The target is a four helix bundle protein from Candidatus Levybacteria.

Target sequence: MFRFRKFPVFQDSKRLHKEVIILTGNFPNKYYYLADQVRRSSLSVVLNIAEGSSKQSDKDFNRFIATALGSVDETITCIEIAKDLKLITEAKFSNFEKEYESVSKQLGGLSKYLKNRL

Starting binder sequence: NVIEFLEALEELIDGDKDDFGKIYYMIAGSFEGAETKRERIMALFEGIPKKDKEILEKYAEELYDLMEKIVKDNDEEAKKKLKELIEKVLKELQ

Computed backbone of the complex, before any changes:
Amino acid sequence: MFRFRKFPVFQDSKRLHKEVIILTGNFPNKYYYLADQVRRSSLSVVLNIAEGSSKQSDKDFNRFIATALGSVDETITCIEIAKDLKLITEAKFSNFEKEYESVSKQLGGLSKYLKNRL
Amino acid sequence: NVIEFLEALEELIDGDKDDFGKIYYMIAGSFEGAETKRERIMALFEGIPKKDKEILEKYAEELYDLMEKIVKDNDEEAKKKLKELIEKVLKELQ
Repeated sequence: MFRFRKFPVFQDSKRLHKEVIILTGNFPNKYYYLADQVRRSSLSVVLNIAEGSSKQSDKDFNRFIATALGSVDETITCIEIAKDLKLITEAKFSNFEKEYESVSKQLGGLSKYLKNRL
Repeated sequence: NVIEFLEALEELIDGDKDDFGKIYYMIAGSFEGAETKRERIMALFEGIPKKDKEILEKYAEELYDLMEKIVKDNDEEAKKKLKELIEKVLKELQ
């Protein structure tokens, strides 16, 4: 059994999801669809890391990591759209972009490791 | 959180070798780009207090090198050195 809960990528993704909730809390009603989308995609990152870590095979684990990576891209894209719509500052977008790219790099490293063991 | 990460890493040195390897390759993946070993470690801990960041930066390259030796060379001396280094860093963070 492996204790992925203590790994930085899992803790970072959980913290970032909370920060997305805060970021989107003051969106005008007409942008609730965007707030909802980014909240779901940022949660998907967390859940796919957790679910993949419970799998018995590296192949199955890697499939969940690939899904988490896609959800990182979706999350960054939603936050960029929020910036383009002036819902958030460029500084806030840049910070989220940096943090989620760290998550993406860590997941990419893990994916490479799992693939090399197949 | 730096303290939780270091405590977990110390526990894994003699524990599940597969989990230790996963952590190392997550850090190595952070390197995708022309980043230094220090930058790879520091990239994991955005938003930590400046004091803690300065302490971690001081030891980051040595932490990375010891982890690499453990994973790539199965180096038993590196395991001992890494445990000693982690305890030193934890003491300075507290």

All structures and outcomes described here are computed predictions of the binding interface, not measurements.

The first variant changes the binder's I to L at position 23, and predicted binding is stronger. The starting design has no reliably modelled placement on the target, whereas L23, in binder helix 2, rests against target F7. Leucine branches farther from the backbone than isoleucine, which may suit both the helix and the aromatic ring. This variant becomes the current lead.

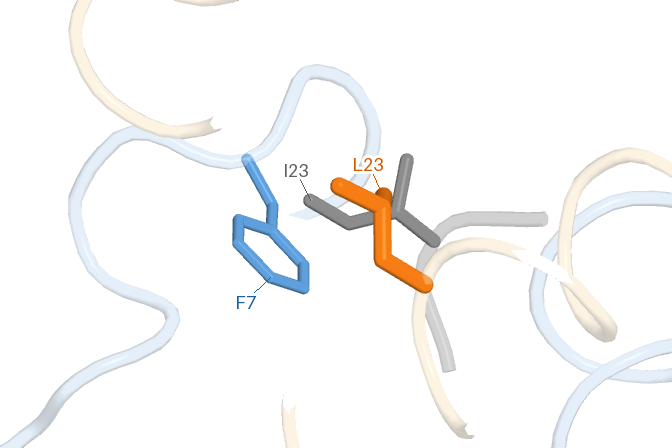
I to L at position 23 beside target F7, with the old side chain gray, the new one orange and target residues blue. Each close-up shows one of several predicted models, with close polar atoms joined by dashes; the text follows the consensus of the predictions, so the two can differ.

The next variant changes A to L at position 8, G to D at 33, M to V at 42 and E to H at 46. It is predicted to bind better and becomes the lead. In helix 1, L8 keeps alanine's contact with target K6 and also reaches F7. Loop residue D33 gains a salt bridge to target K105, while H46 trades the glutamate's bridge to target K98 for contact with E99. Position 42 stays off the interface. Elsewhere, binder S30 meets target Q106 and binder F5 loses target P8. No single change can be credited.

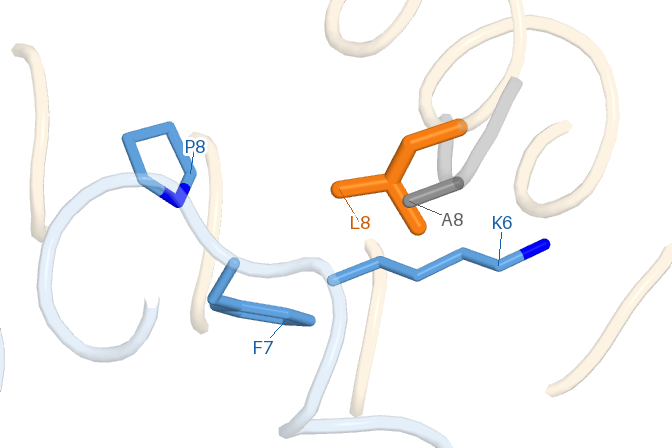
A to L at position 8, with target K6, F7 and P8.

Changing K to M at position 22 is predicted to be advantageous. The lysine in helix 2 already lies against target F61, L110 and Y113; methionine keeps these and adds R3 and F4. A flexible, uncharged chain probably suits this largely hydrophobic patch better than one ending in a charge. M22 is carried forward.

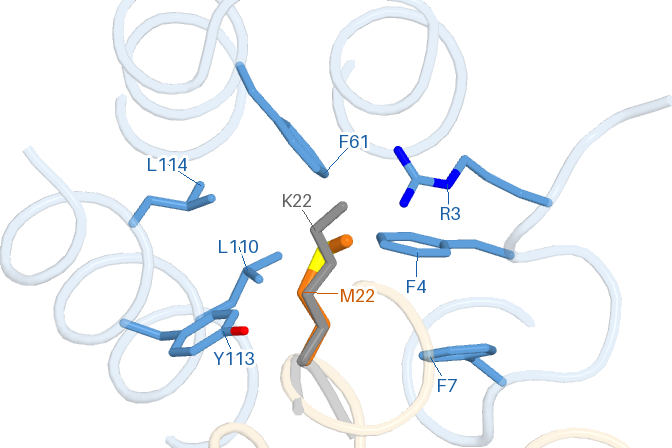
K to M at position 22, with target R3, F4, F7, F61, L110, Y113 and L114.

With G to S at position 29 and E to P at 35, predicted binding is weaker. S29 sits more firmly against target G109 than glycine does, but P35, in helix 3, gives up a salt bridge to target K105, and binder M26 loses target F4. These losses may outweigh the small gain. Neither change is kept.

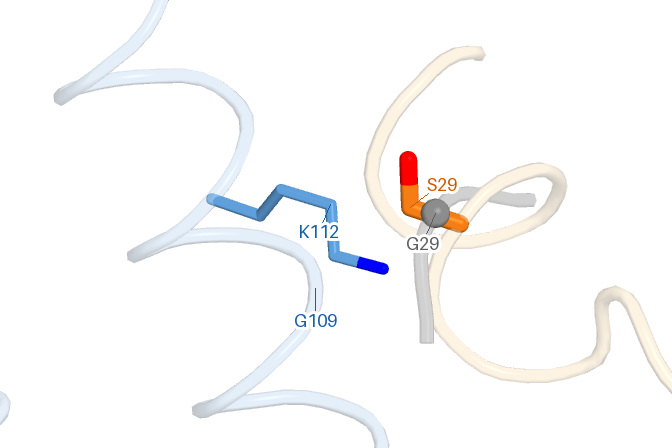
G to S at position 29, with target G109 and K112.

A variant with G to A at position 21, Y to H at 25, T to D at 36 and K to E at 50 is predicted to bind better. In helix 2, A21 turns a glancing contact with target Y113 into a real one, and H25 meets the same ring as the tyrosine did. Positions 36 and 50 have no lasting target contact before or after. Alanine's added methyl group and helical preference are plausible contributors, though untested alone. All four changes enter the lead.

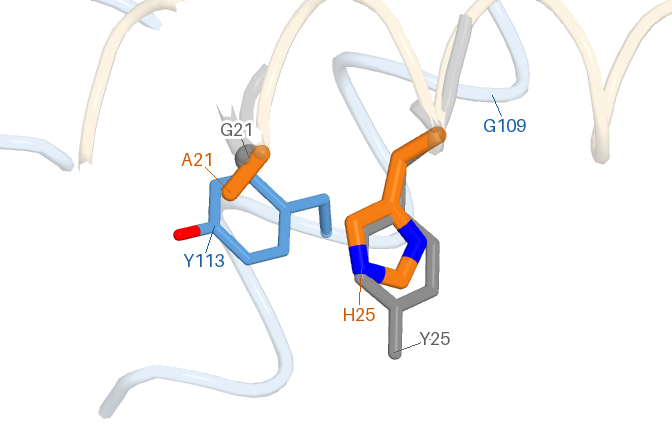
Y to H at position 25 and G to A at 21, with target G109 and Y113.

Changing L to M at position 23 together with M to V at 26 is predicted to be damaging. M23 retains target F7 and adds P8. In the lead, M26 extends from helix 2 to target F4, F7, V9, Q106 and L110, but the shorter valine reaches only Q106 and L110. That lost reach is the likelier cause, and the lead stands.

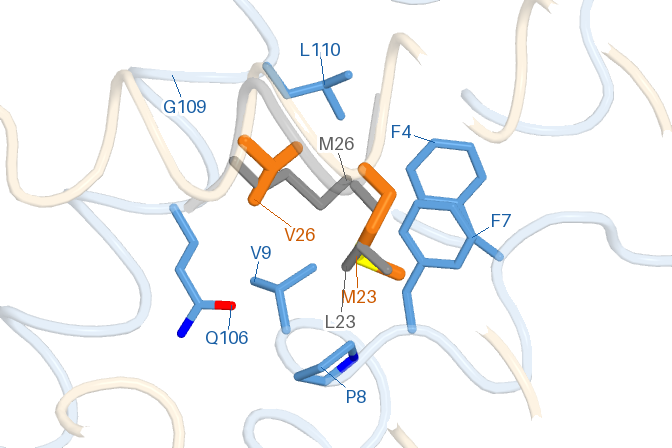
M to V at position 26 and L to M at 23, with target F4, F7, P8, V9, Q106, G109 and L110.

Next come E to D at position 4, S to M at 30 and A to G at 43, and predicted binding is stronger. Serine at 30, in helix 2, only brushes target S102, K105 and Q106, while methionine settles against S102 and Q106. Position 4 remains away from the target, and 43 still just grazes target S102. The longer chain at 30 is the most visible gain, and all three changes are carried forward.

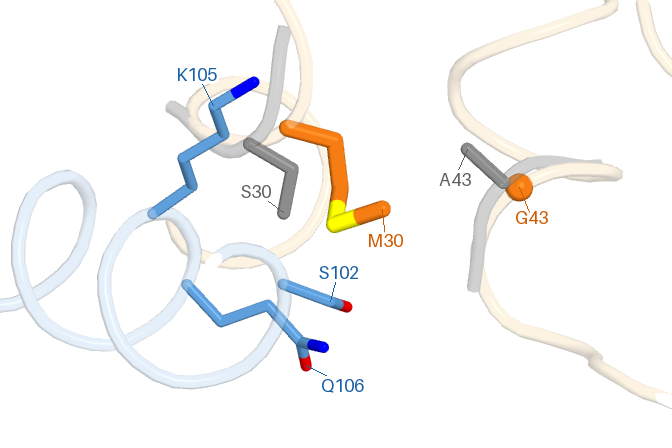
S to M at position 30 and A to G at 43, with target S102, K105 and Q106.

The variant with L to M at position 44 is predicted to bind worse. This helix 3 residue exchanges light contact with target D12 and Q106 for firmer contact with P8, while binder M30 loses target S102. The new contact apparently fails to repay that disturbance, so L44 stays.

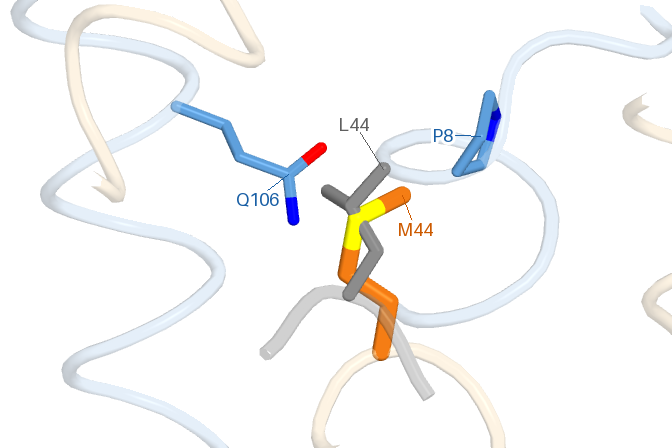
L to M at position 44, with target P8 and Q106.

Changing L to Y at position 8 makes predicted binding much weaker. Tyrosine keeps target K6 and F7 and adds a hydrogen bond to the backbone of R3, and binder L44 gains target P8. However, binder E11 loses its salt bridge to target K6, and binder L12 loses target F7. The bulky ring seems to unsettle its helix 1 neighbors, so an extra hydrogen bond need not mean a better interface. L8 is retained.

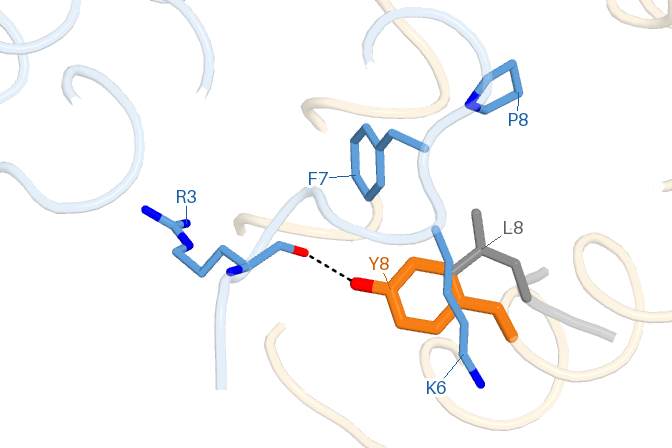
L to Y at position 8, with target R3, K6, F7 and P8.

The combination of I to V at position 13 and F to G at 31 is predicted to be advantageous and becomes the current lead. Neither position, in helix 1 and a loop respectively, has a persistent target contact before or after. The contacts do not explain this result.

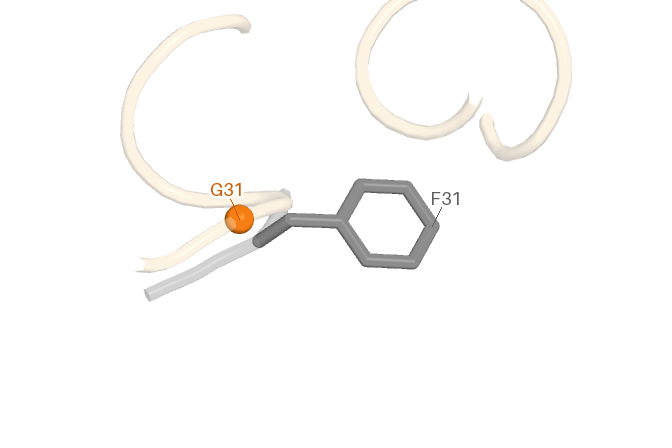
F to G at position 31, with no target residue near enough to be drawn.

With L to F at position 12, D to R at 19, A to H at 21 and M to Y at 26, the binder is predicted to bind far worse. The model can no longer place it reliably. In the lead, L12 meets target F7, D19 forms a salt bridge with target R3, A21 meets target Y113, and M26 spans the patch around target F7 and L110. Arginine could repel R3 and the new rings could crowd the interface, but these effects cannot be separated. None of the changes is kept.

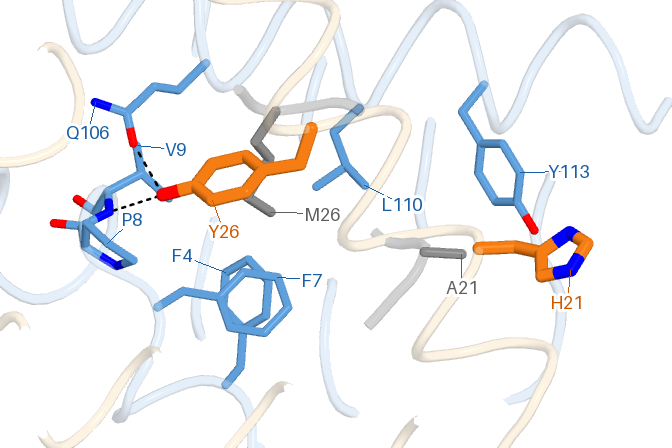
M to Y at position 26 and A to H at 21, with target F4, F7, P8, V9, Q106, L110 and Y113.

Another variant changes L to Y at position 8, L to M at 12, M to N at 26 and G to M at 43. Predicted binding is much weaker. Y8 again bonds to the backbone of target R3, binder E11 again loses target K6, and M12 only skims target F7. N26 loses target F4 but touches F7, P8, V9 and L110, and hydrogen bonds to Q106 and the V9 backbone. M43 has no lasting contact. Binder M22 gains target F7 but loses R3 and L110, while binder L23 and L44 gain target P8. Since Y8 alone is very damaging in the predictions, the asparagine's share is uncertain. The lead is unchanged.

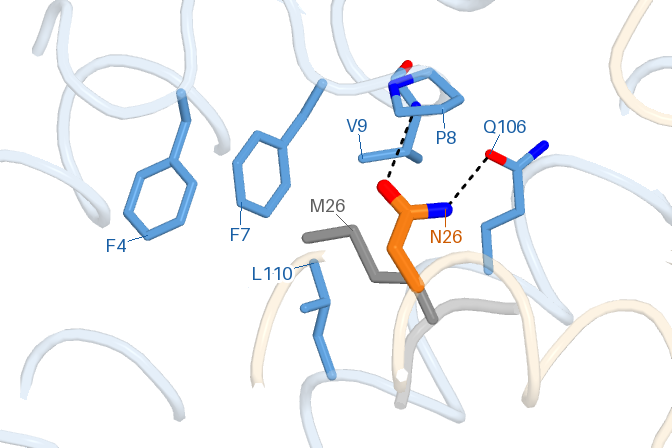
M to N at position 26, with target F4, F7, P8, V9, Q106 and L110.

Changing E to D at position 11 is predicted to be tolerated, with binding about the same. The shorter aspartate hardly reaches target K6, and the salt bridge disappears. That bridge therefore seems to contribute little, and its loss alone probably does not explain the Y8 results. The lead keeps E11.

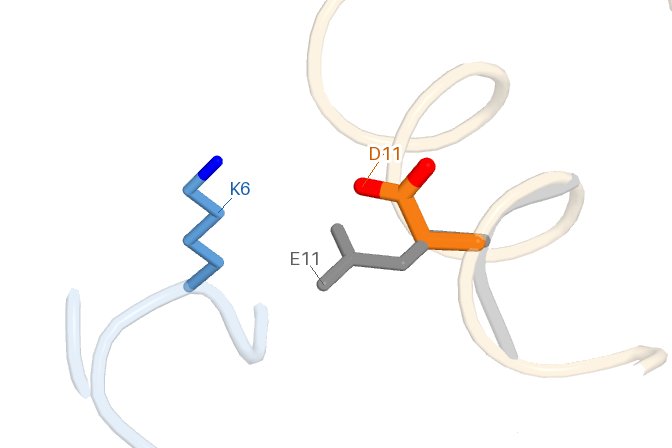
E to D at position 11, with target K6.

Predicted binding is also essentially unchanged by H to F at position 25. Both rings lie against target Y113, as tyrosine did earlier, suggesting that this site accepts a range of aromatic side chains. H25 remains in the lead.

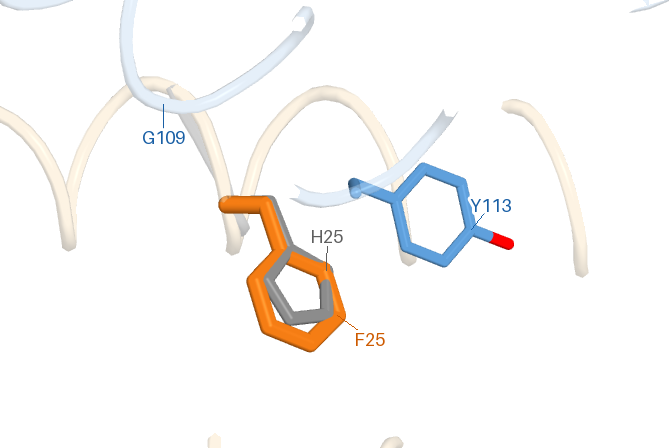
H to F at position 25, with target G109 and Y113.

Combining L to F at position 12, M to Q at 26 and G to M at 43 is predicted to be very damaging. F12 preserves contact with target F7, M43 brushes target S102 and K105, and binder L23 gains target P8. Q26 holds target V9 and Q106 but loses F4, F7 and L110. Glutamine is about as long as methionine, so its polar tip may be the difficulty among these hydrophobic residues, although the other changes could contribute. The variant is set aside.

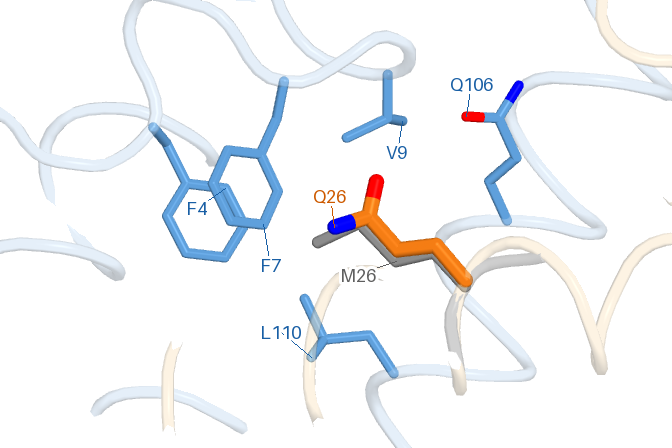
M to Q at position 26, with target F4, F7, V9, Q106 and L110.

A variant with F to Y at position 5 and M to A at 30 is predicted to bind much worse. Either ring at 5 merely grazes target P8. A30 gives up methionine's close fit against target S102 and Q106, leaving faint contact with K105 and Q106. Binder D33 regains a salt bridge to target K105 that had lapsed in the lead, but it evidently does not compensate. The result suggests that position 30 needs length, and neither change is kept.

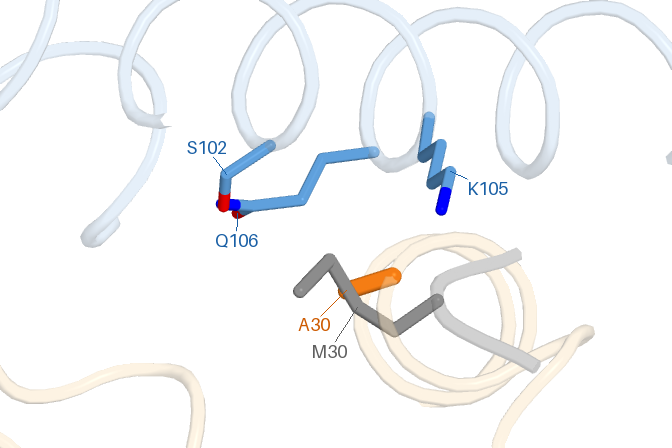
M to A at position 30, with target S102, K105 and Q106.

The best design overall is the lead that acquired V13 and G31. It is predicted to bind far better than the starting design, with a confidently modelled interface.

Final binder sequence: NVIDFLELLEELVDGDKDDFAMLYHMIAGMGEDAEDKRERIVGLFHGIPEKDKEILEKYAEELYDLMEKIVKDNDEEAKKKLKELIEKVLKELQ

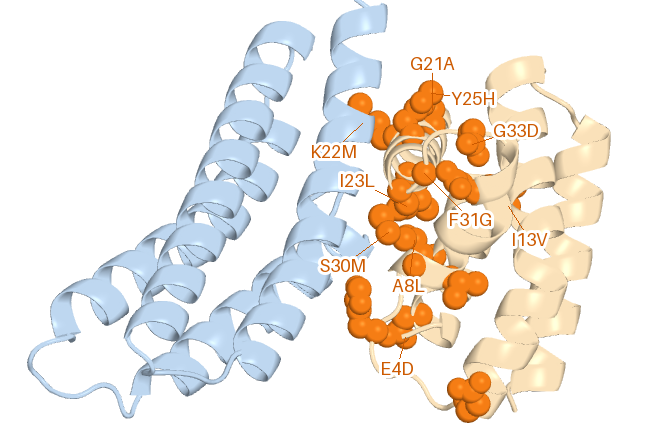
The final complex, with the target pale blue, the binder pale orange and side chains that differ from the start shown as orange spheres.

The predictions favor a binder whose helix 2 covers the target's hydrophobic patch with flexible, nonpolar side chains. Binder M22 reaches target F4, F61, L110 and Y113, and M26 spans F4, F7, V9, Q106 and L110. Every variant replacing M26 fares worse, though each carries other changes too. Leucines at binder positions 8, 12 and 23 gather around target F7, and a long side chain at 30 covers target S102 and Q106. Target Y113 is well served by alanine at 21 and a ring at 25, either H or F.

Around this core, binder D18 pairs with target R3 and R117, D19 with R3, and E11, less critically, with K6. Binder L44 and H46 add contacts with target Q106 and E99.

The predictions argue against tyrosine at 8 and methionine at 44 and, less directly, against short, polar or aromatic residues at 26, alanine at 30 and a positive charge at 19. New hydrogen bonds or contacts with target P8 do not appear worth gaining at the expense of the existing hydrophobic fit.